# Designing a minibinder against an ABM domain-containing protein

A phenylalanine stands out from the strands of our target, an ABM domain-containing protein from Actinomycetes, offering an aromatic surface in a site that also holds histidines and charged side chains. Facing it is a 73-residue minibinder. All structures and outcomes here are computed rather than measured, so read every binding effect as a prediction.

Target sequence: MPRDRQGDSVNFHVVAEYWLRTETSDEVLGHLARLAAASRNEPANLGYEYFRNVRNSLHVTILETYLDEAGFDAHRVSSHFEEIGKGKILPLLTERVVRTYTHEATT

Starting binder: QEEAGFELLDPGGPVSAEGLMIYLLVLAEQEDEELFRDFIEALRENGLEKEVIKKASKDKNKKKMLELYKKVR

Predicted starting complex, target first:
């Protein structure tokens, strides 16, 4: 990872919150597993993790980490995001919130 | 019989303490106390609380996280 003048690296983080429908939640989770695997192979991806809220089983949080914002830009136009994310997952969500966060990584 | 927190759904991949720390910091910045508490309970259930809190406590943006953590630990 590139480092700044203090020896720390700067990463670009994405927190995506998805709300599912009961009738298609298993389908979405299957698609999400495929999207996660493909996303982890992206040159700029450093992590792609997700989990379900126990208090609301239709609420899934996705944690993505990229080398920089350009890495996330590349993710959003990738064939796997276009096919799986936009094509299969997003149409089945009731709500989607995406937040970004730049964090100075420490060693 | 109800479990608190979050169910980890990342099949076959390791759970990253850094990513979990970032989410915790984001929740604290949003002052979403209910989700913050639920997430702490999930970290506790999965044995990740100490590691994630340790990482978050070294972050420059730790202040709001530590304030909320005092309320829920």

That phenylalanine is target Phe51, and the binder initially surrounds it with Phe6, Leu8, Leu9, Leu20, Tyr23 and Phe39. The binder's opening loop runs along target residues 50 to 54, its first helix lies against the strands, and a later loop meets target Tyr101, His103 and Glu104. All substitutions are in the binder, and each mutant is built on the running best and compared with it.

1. For p.Phe6Asp, which way does binding move, if at all? It is predicted to stay about the same, so the starting design remains the running best. Phe6 rests against target Phe51, Arg52 and Asn53, whereas aspartate finds no lasting partner, and nearby backbone hydrogen bonds to target Arg52 and Val54 disappear. The contacts do not explain why these losses cost so little.

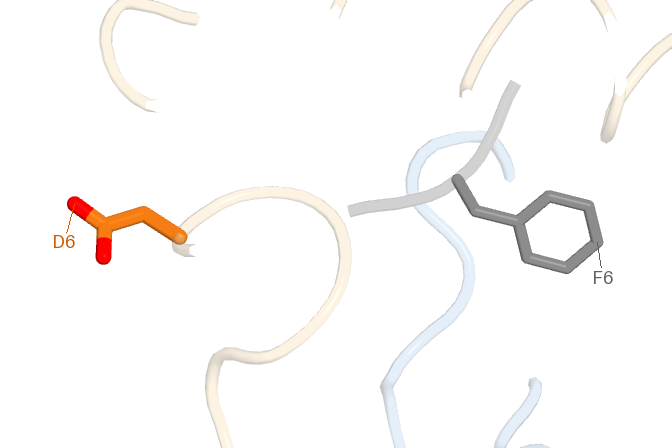
Close-up of p.Phe6Asp with the old binder laid onto the new pose, the old side chain gray and the new one orange; target residues, blue in other close-ups, are too distant to be drawn. Dashes in these pictures mark polar contacts in a single prediction; the text goes by what most predictions agree on, which may be fewer bonds.

2. True or false: p.Glu7Asp + p.Ile22His + p.Asp59Asn changes binding very little? False; predicted binding deteriorates. The pose shifts, Asp7 lets go of target Arg52, and His22 keeps isoleucine's contacts with target His13 and His103 but misses Tyr101. Asn59 still hydrogen-bonds to target His103 without packing against it. Any of the three could be responsible.

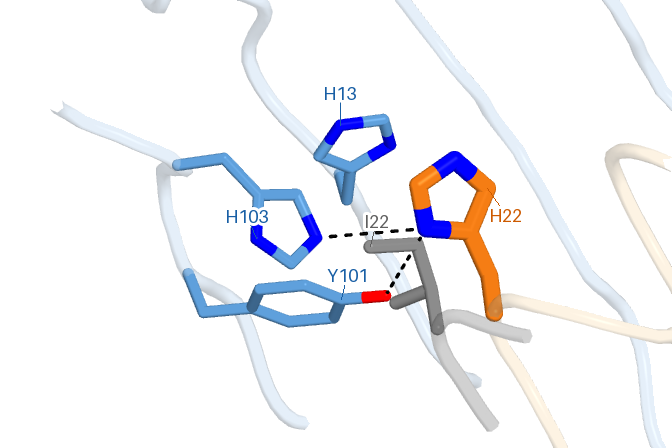
The p.Ile22His substitution with target His13, Tyr101 and His103.

3. Is p.Ser16Lys + p.Ile22Thr + p.Val26Lys likely to strengthen binding? No, it is expected to weaken it. No reliable bound arrangement emerges, so the new contacts are unknown. Binder Ile22 and Val26 both lie against target Tyr101 in the running best, and making that hydrophobic helix face polar and charged plausibly spoils the fit.

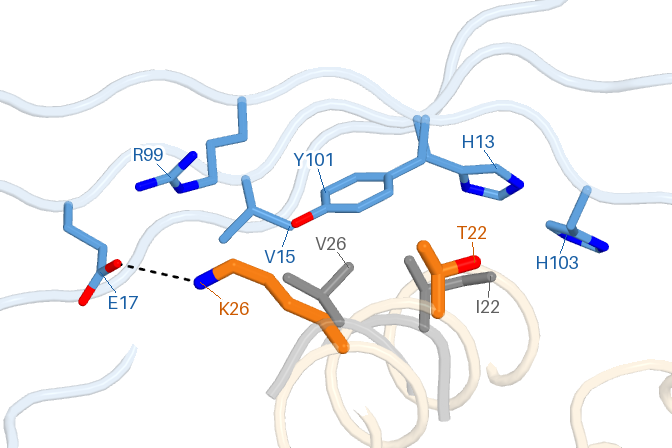
The p.Ile22Thr + p.Val26Lys substitutions with target His13, Val15, Glu17, Arg99, Tyr101 and His103.

4. What verdict would you give p.Ala4Ser + p.Val15Lys + p.Phe39Val? Favourable; predicted binding goes up, and this becomes the running best. The local contacts do not say why: Ser4 has no stable partner, Lys15 only grazes target Glu49 as valine did, and Val39 gives up target Phe51. Binder Leu9 also loses packing. The benefit may arise farther away, where binder Asp59 now leans on target Tyr101 and binder Lys60 gains a backbone hydrogen bond with target Glu104.

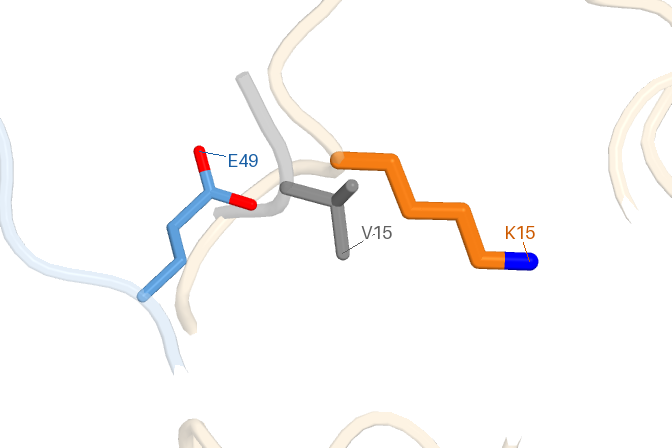
The p.Val15Lys substitution beside target Glu49.

5. Would p.Gln1Tyr + p.Leu9Asp + p.Ser16Arg be a step backward? Yes, modelled binding worsens sharply. Arg16 settles against target Glu49, while binder positions 1 and 9 show no lasting contact on either side of this comparison. Elsewhere, binder Lys58 loses its hydrogen bonds to target Thr106, and binder Asp59 slips off target Tyr101. A charge replacing leucine may unsettle the opening loop, but the contacts leave the cause unclear.

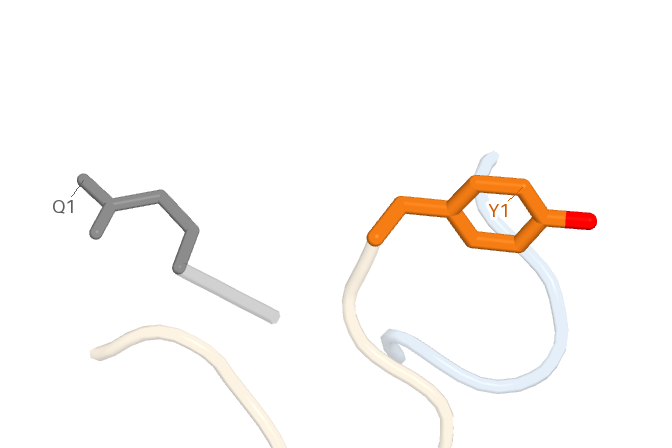
The p.Gln1Tyr substitution, with the old binder laid onto the new pose and no target residue near enough to draw.

6. In which direction, if any, does p.Gly5Ala + p.Ser16Arg + p.Ala17Pro move binding? Upward; predicted binding improves, and all three are carried forward. Where serine only brushed target Glu49, Arg16 hydrogen-bonds to it through the backbone, lies against target Gly47 and hydrogen-bonds to target Thr65. Ala5 and Pro17 make little or no contact. Arginine's reach probably helps, but the previous mutant has it too, so context matters; proline may steady the start of the helix.

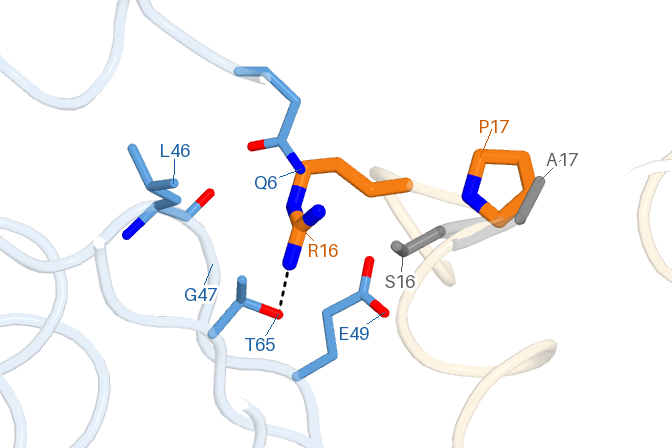
The p.Ser16Arg + p.Ala17Pro substitutions with target Gln6, Leu46, Gly47, Glu49 and Thr65.

7. True or false: p.Asp59Ser leaves binding much as it is? False; computed binding deteriorates greatly. Asp59 packs against and hydrogen-bonds to both target Tyr101 and His103, while the shorter serine scarcely reaches His103. Binder Tyr23 also loses its hydrogen bond to target Glu17. This substitution comes alone, and it suggests that the two polar rings suit a carboxylate able to accept hydrogen bonds from both.

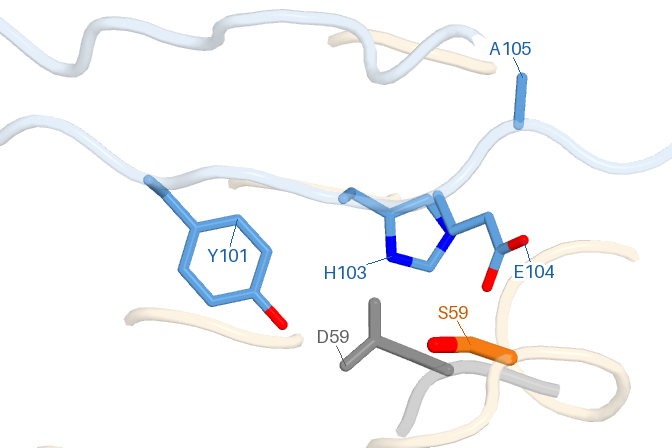
The p.Asp59Ser substitution with target Tyr101, His103, Glu104 and Ala105.

8. Is p.Phe6Trp + p.Leu8Val + p.Lys62Thr likely to tighten binding? No, the prediction is much weaker binding. Trp6 preserves the contact with target Phe51, but the shorter Val8 hardly reaches that ring, and Thr62 loses a glancing contact with target Thr106. Contacts with target Glu17 and Tyr101 also suffer, suggesting a disturbance that spreads across the interface.

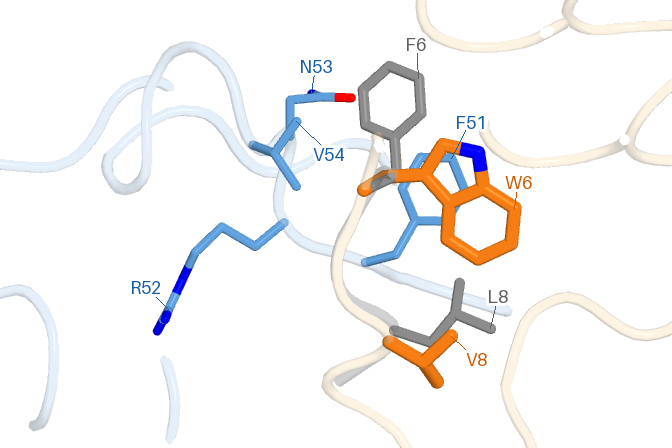
The p.Phe6Trp + p.Leu8Val substitutions with target Phe51, Arg52, Asn53 and Val54.

9. What is your verdict on p.Ile22Pro? Unfavourable; predicted binding drops steeply. Proline still meets target His13 and Tyr101 but loses His103, and binder Tyr23 no longer hydrogen-bonds to target Glu17. Proline lacks the backbone NH that a helix relies on, so here it probably distorts the first helix right beside that tyrosine.

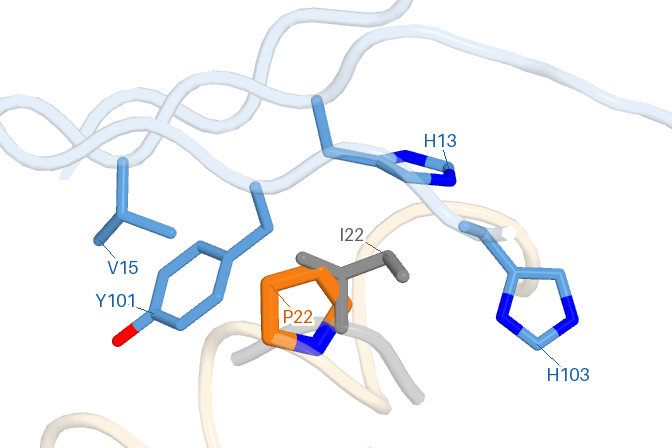
The p.Ile22Pro substitution with target His13, Val15, Tyr101 and His103.

10. Would p.Arg16His + p.Leu25Ala + p.Asp59Leu set this binder back? Yes, binding is predicted to be far worse. His16 keeps arginine's hydrogen bonds and even adds packing, and the opening loop gains contacts. However, Ala25 cannot reach target Tyr101, and Leu59 retains only packing against target His103, with no hydrogen bond to either ring. The losses at this end seem to outweigh the gains at the other.

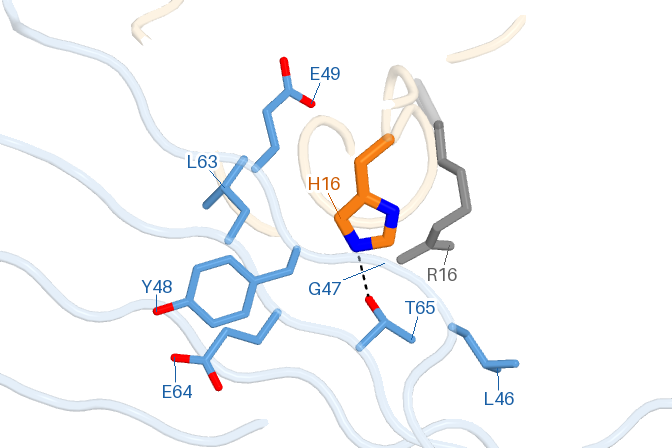
The p.Arg16His substitution with target residues including Gly47, Glu49, Leu63 and Thr65.

11. Which way, if any, does binding go with p.Leu25Lys + p.Val26Ala + p.Lys60Ala? Downward; modelled binding deteriorates severely. Lys25 leaves target Tyr101, while Ala26 keeps that ring but loses target Val15 and Arg99. Ala60 gives up the salt bridge, packing and backbone hydrogen bond with target Glu104, and binder Asp59 detaches from target Tyr101. Lost hydrophobic cover and lost charge pairing may both contribute.

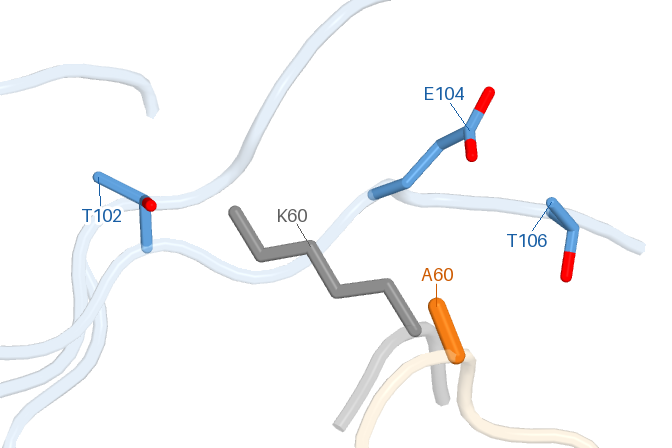
The p.Lys60Ala substitution with target Thr102, Glu104 and Thr106.

12. True or false: p.Tyr23Phe makes very little difference to binding? False; predicted binding weakens. The ring still sits against target Val15, Phe51, Thr61 and Leu63, but without the hydroxyl it cannot hydrogen-bond to target Glu17 and Thr61. With the packing preserved, those bonds are the likely difference: this largely hydrophobic patch has polar groups that need a partner.

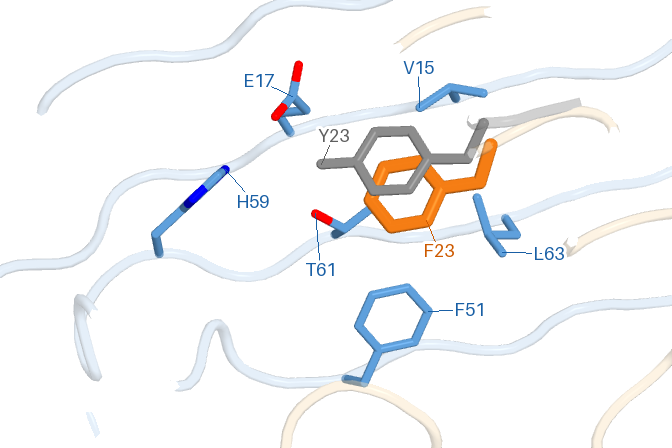
The p.Tyr23Phe substitution with target Val15, Glu17, Phe51, His59, Thr61 and Leu63.

13. Is p.Asp10Pro + p.Arg16Asn + p.Asp59Ser likely to strengthen binding? No, it is expected to weaken it greatly. Pro10 cannot form aspartate's salt bridge with target Arg40, and Asn16 keeps the hydrogen bonds to target Glu49 and Thr65 but leaves Gly47. Ser59 again loses the bonds to target Tyr101 and His103. That substitution is costly alone in mutant 7, so the other two are hard to judge.

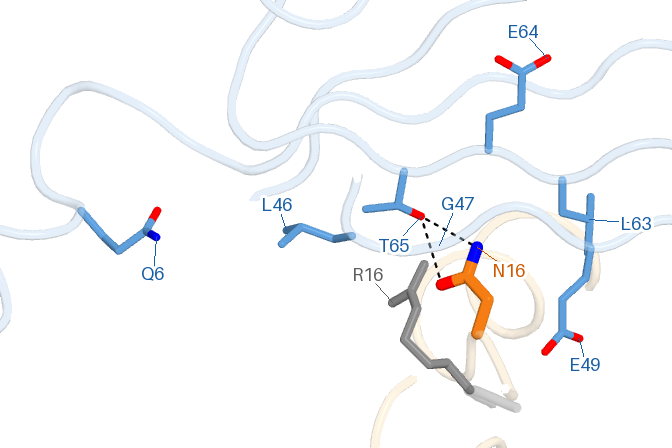
The p.Arg16Asn substitution with target residues including Gly47, Glu49, Leu63 and Thr65.

14. What verdict does p.Glu3Tyr deserve? Favourable; computed binding goes up, giving a new running best. Neither glutamate nor tyrosine holds a contact with the target, but nearby binder Ala5 gains a backbone hydrogen bond with target Val54. The effect is presumably indirect, perhaps through the way the opening loop lies.

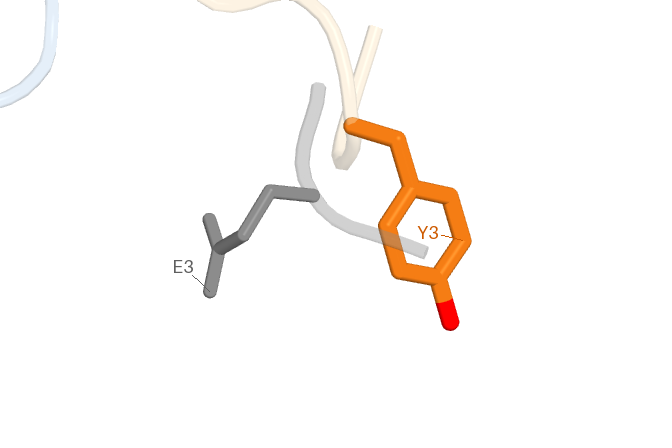
The p.Glu3Tyr substitution, with the old binder laid onto the new pose and no target residue near enough to draw.

15. Would p.Phe6Val + p.Leu9Phe + p.Lys15Glu be a step backward? Yes, predicted binding worsens a great deal. Val6 still meets target Phe51, but Phe9 loses leucine's contact with target Leu29, and binder Glu7 loses its salt bridge with target Arg52. Glu15 replaces a positive charge with a negative one near target Glu49. A poorer loop fit and charge repulsion are both plausible.

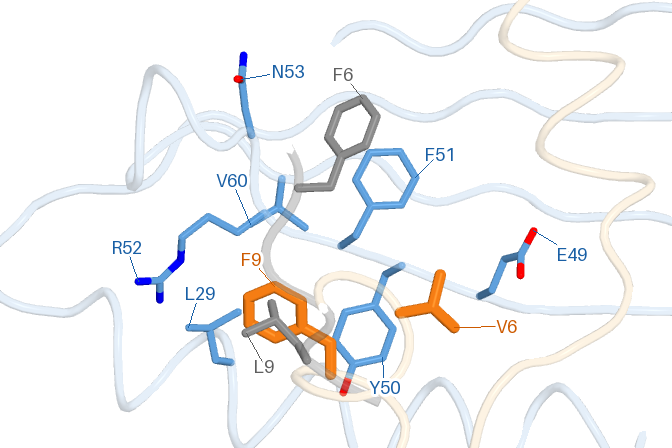
The p.Phe6Val + p.Leu9Phe substitutions with target residues including Leu29, Tyr50, Phe51 and Arg52.

16. For p.Lys15His + p.Leu35Tyr + p.Lys62Ser, what is the direction of any change? Downward; predicted binding falls a long way. His15 skims target Glu49 as lysine did, Tyr35 gains packing against target Asn53, and Ser62 loses a faint contact with target Thr106. These modest changes hardly explain the fall. Losses elsewhere may matter more, including the salt bridge that binder Arg16 makes with target Glu49 in the running best.

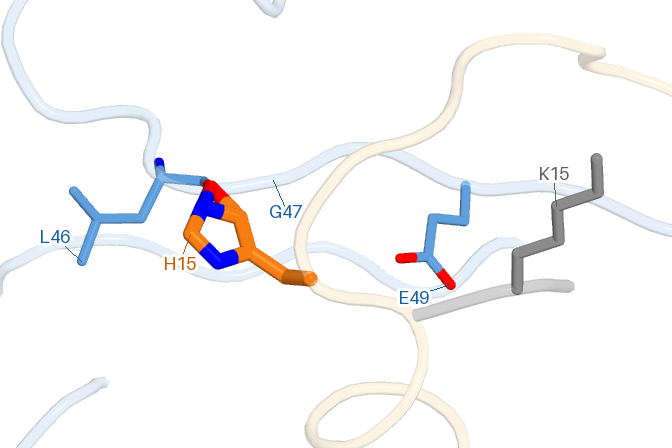
The p.Lys15His substitution with target Leu46, Gly47 and Glu49, the old binder laid onto the new pose.

17. True or false: p.Phe6Tyr + p.Arg16Leu + p.Lys60Leu changes binding very little? False; modelled binding deteriorates sharply. The pose shifts and Tyr6 comes away from target Phe51. Leu16 still touches target Glu49 but has none of arginine's polar bonds, while Leu60 keeps the backbone hydrogen bond with target Glu104 without the salt bridge. Packing seems a poor replacement for charge at these glutamates, although no substitution is isolated here.

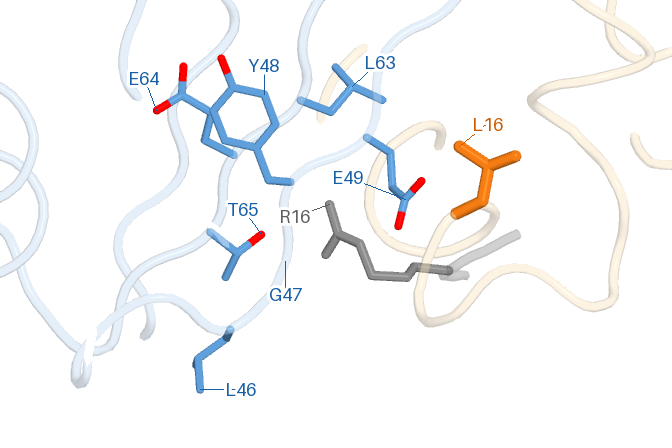
The p.Arg16Leu substitution with target residues including Gly47, Glu49, Leu63 and Thr65.

The best design overall is mutant 14, carrying p.Glu3Tyr + p.Ala4Ser + p.Gly5Ala + p.Val15Lys + p.Ser16Arg + p.Ala17Pro + p.Phe39Val. It is predicted to bind far better than the starting design, and its interface is modelled with confidence.

Final binder: QEYSAFELLDPGGPKRPEGLMIYLLVLAEQEDEELFRDVIEALRENGLEKEVIKKASKDKNKKKMLELYKKVR

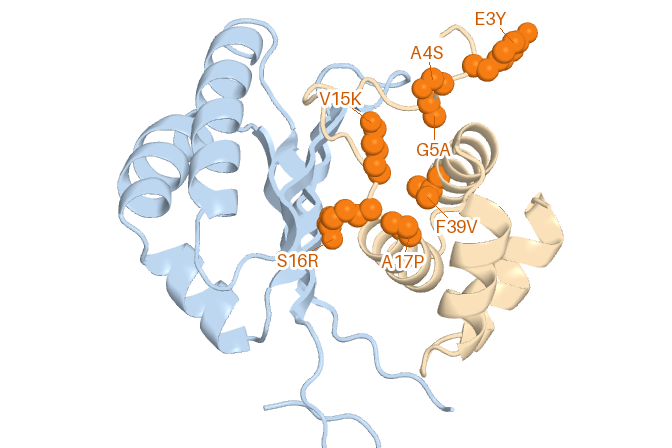
The whole final complex, with the target pale blue, the binder pale orange and the side chains that differ from the start as orange spheres.

So what does this target want? The predictions most clearly favor three binder residues that were each substituted alone. Tyr23 supplies a ring for the patch around target Phe51 and a hydroxyl for target Glu17 and Thr61. Asp59 offers a carboxylate to target Tyr101 and His103. Ile22 provides a helix-compatible hydrophobic side chain against target His13 and Tyr101.

With less certainty, because the substitutions come in groups, the predictions favor hydrophobic residues at binder positions 25 and 26 over target Tyr101, and leucines at binder positions 8 and 9. They also favor complementary charges, with binder Arg16 facing target Glu49 and binder Lys60 facing target Glu104. Binder Tyr3 is preferred over glutamate despite making no steady contact, possibly because it helps the loop backbone pair with the target.

The changes to avoid, on these predictions, are proline at binder position 22, removing the hydroxyl at 23 and giving up the carboxylate at 59. Shrinking or charging the hydrophobic face of the first helix also looks risky, as does taking away the positive partners of the target's glutamates.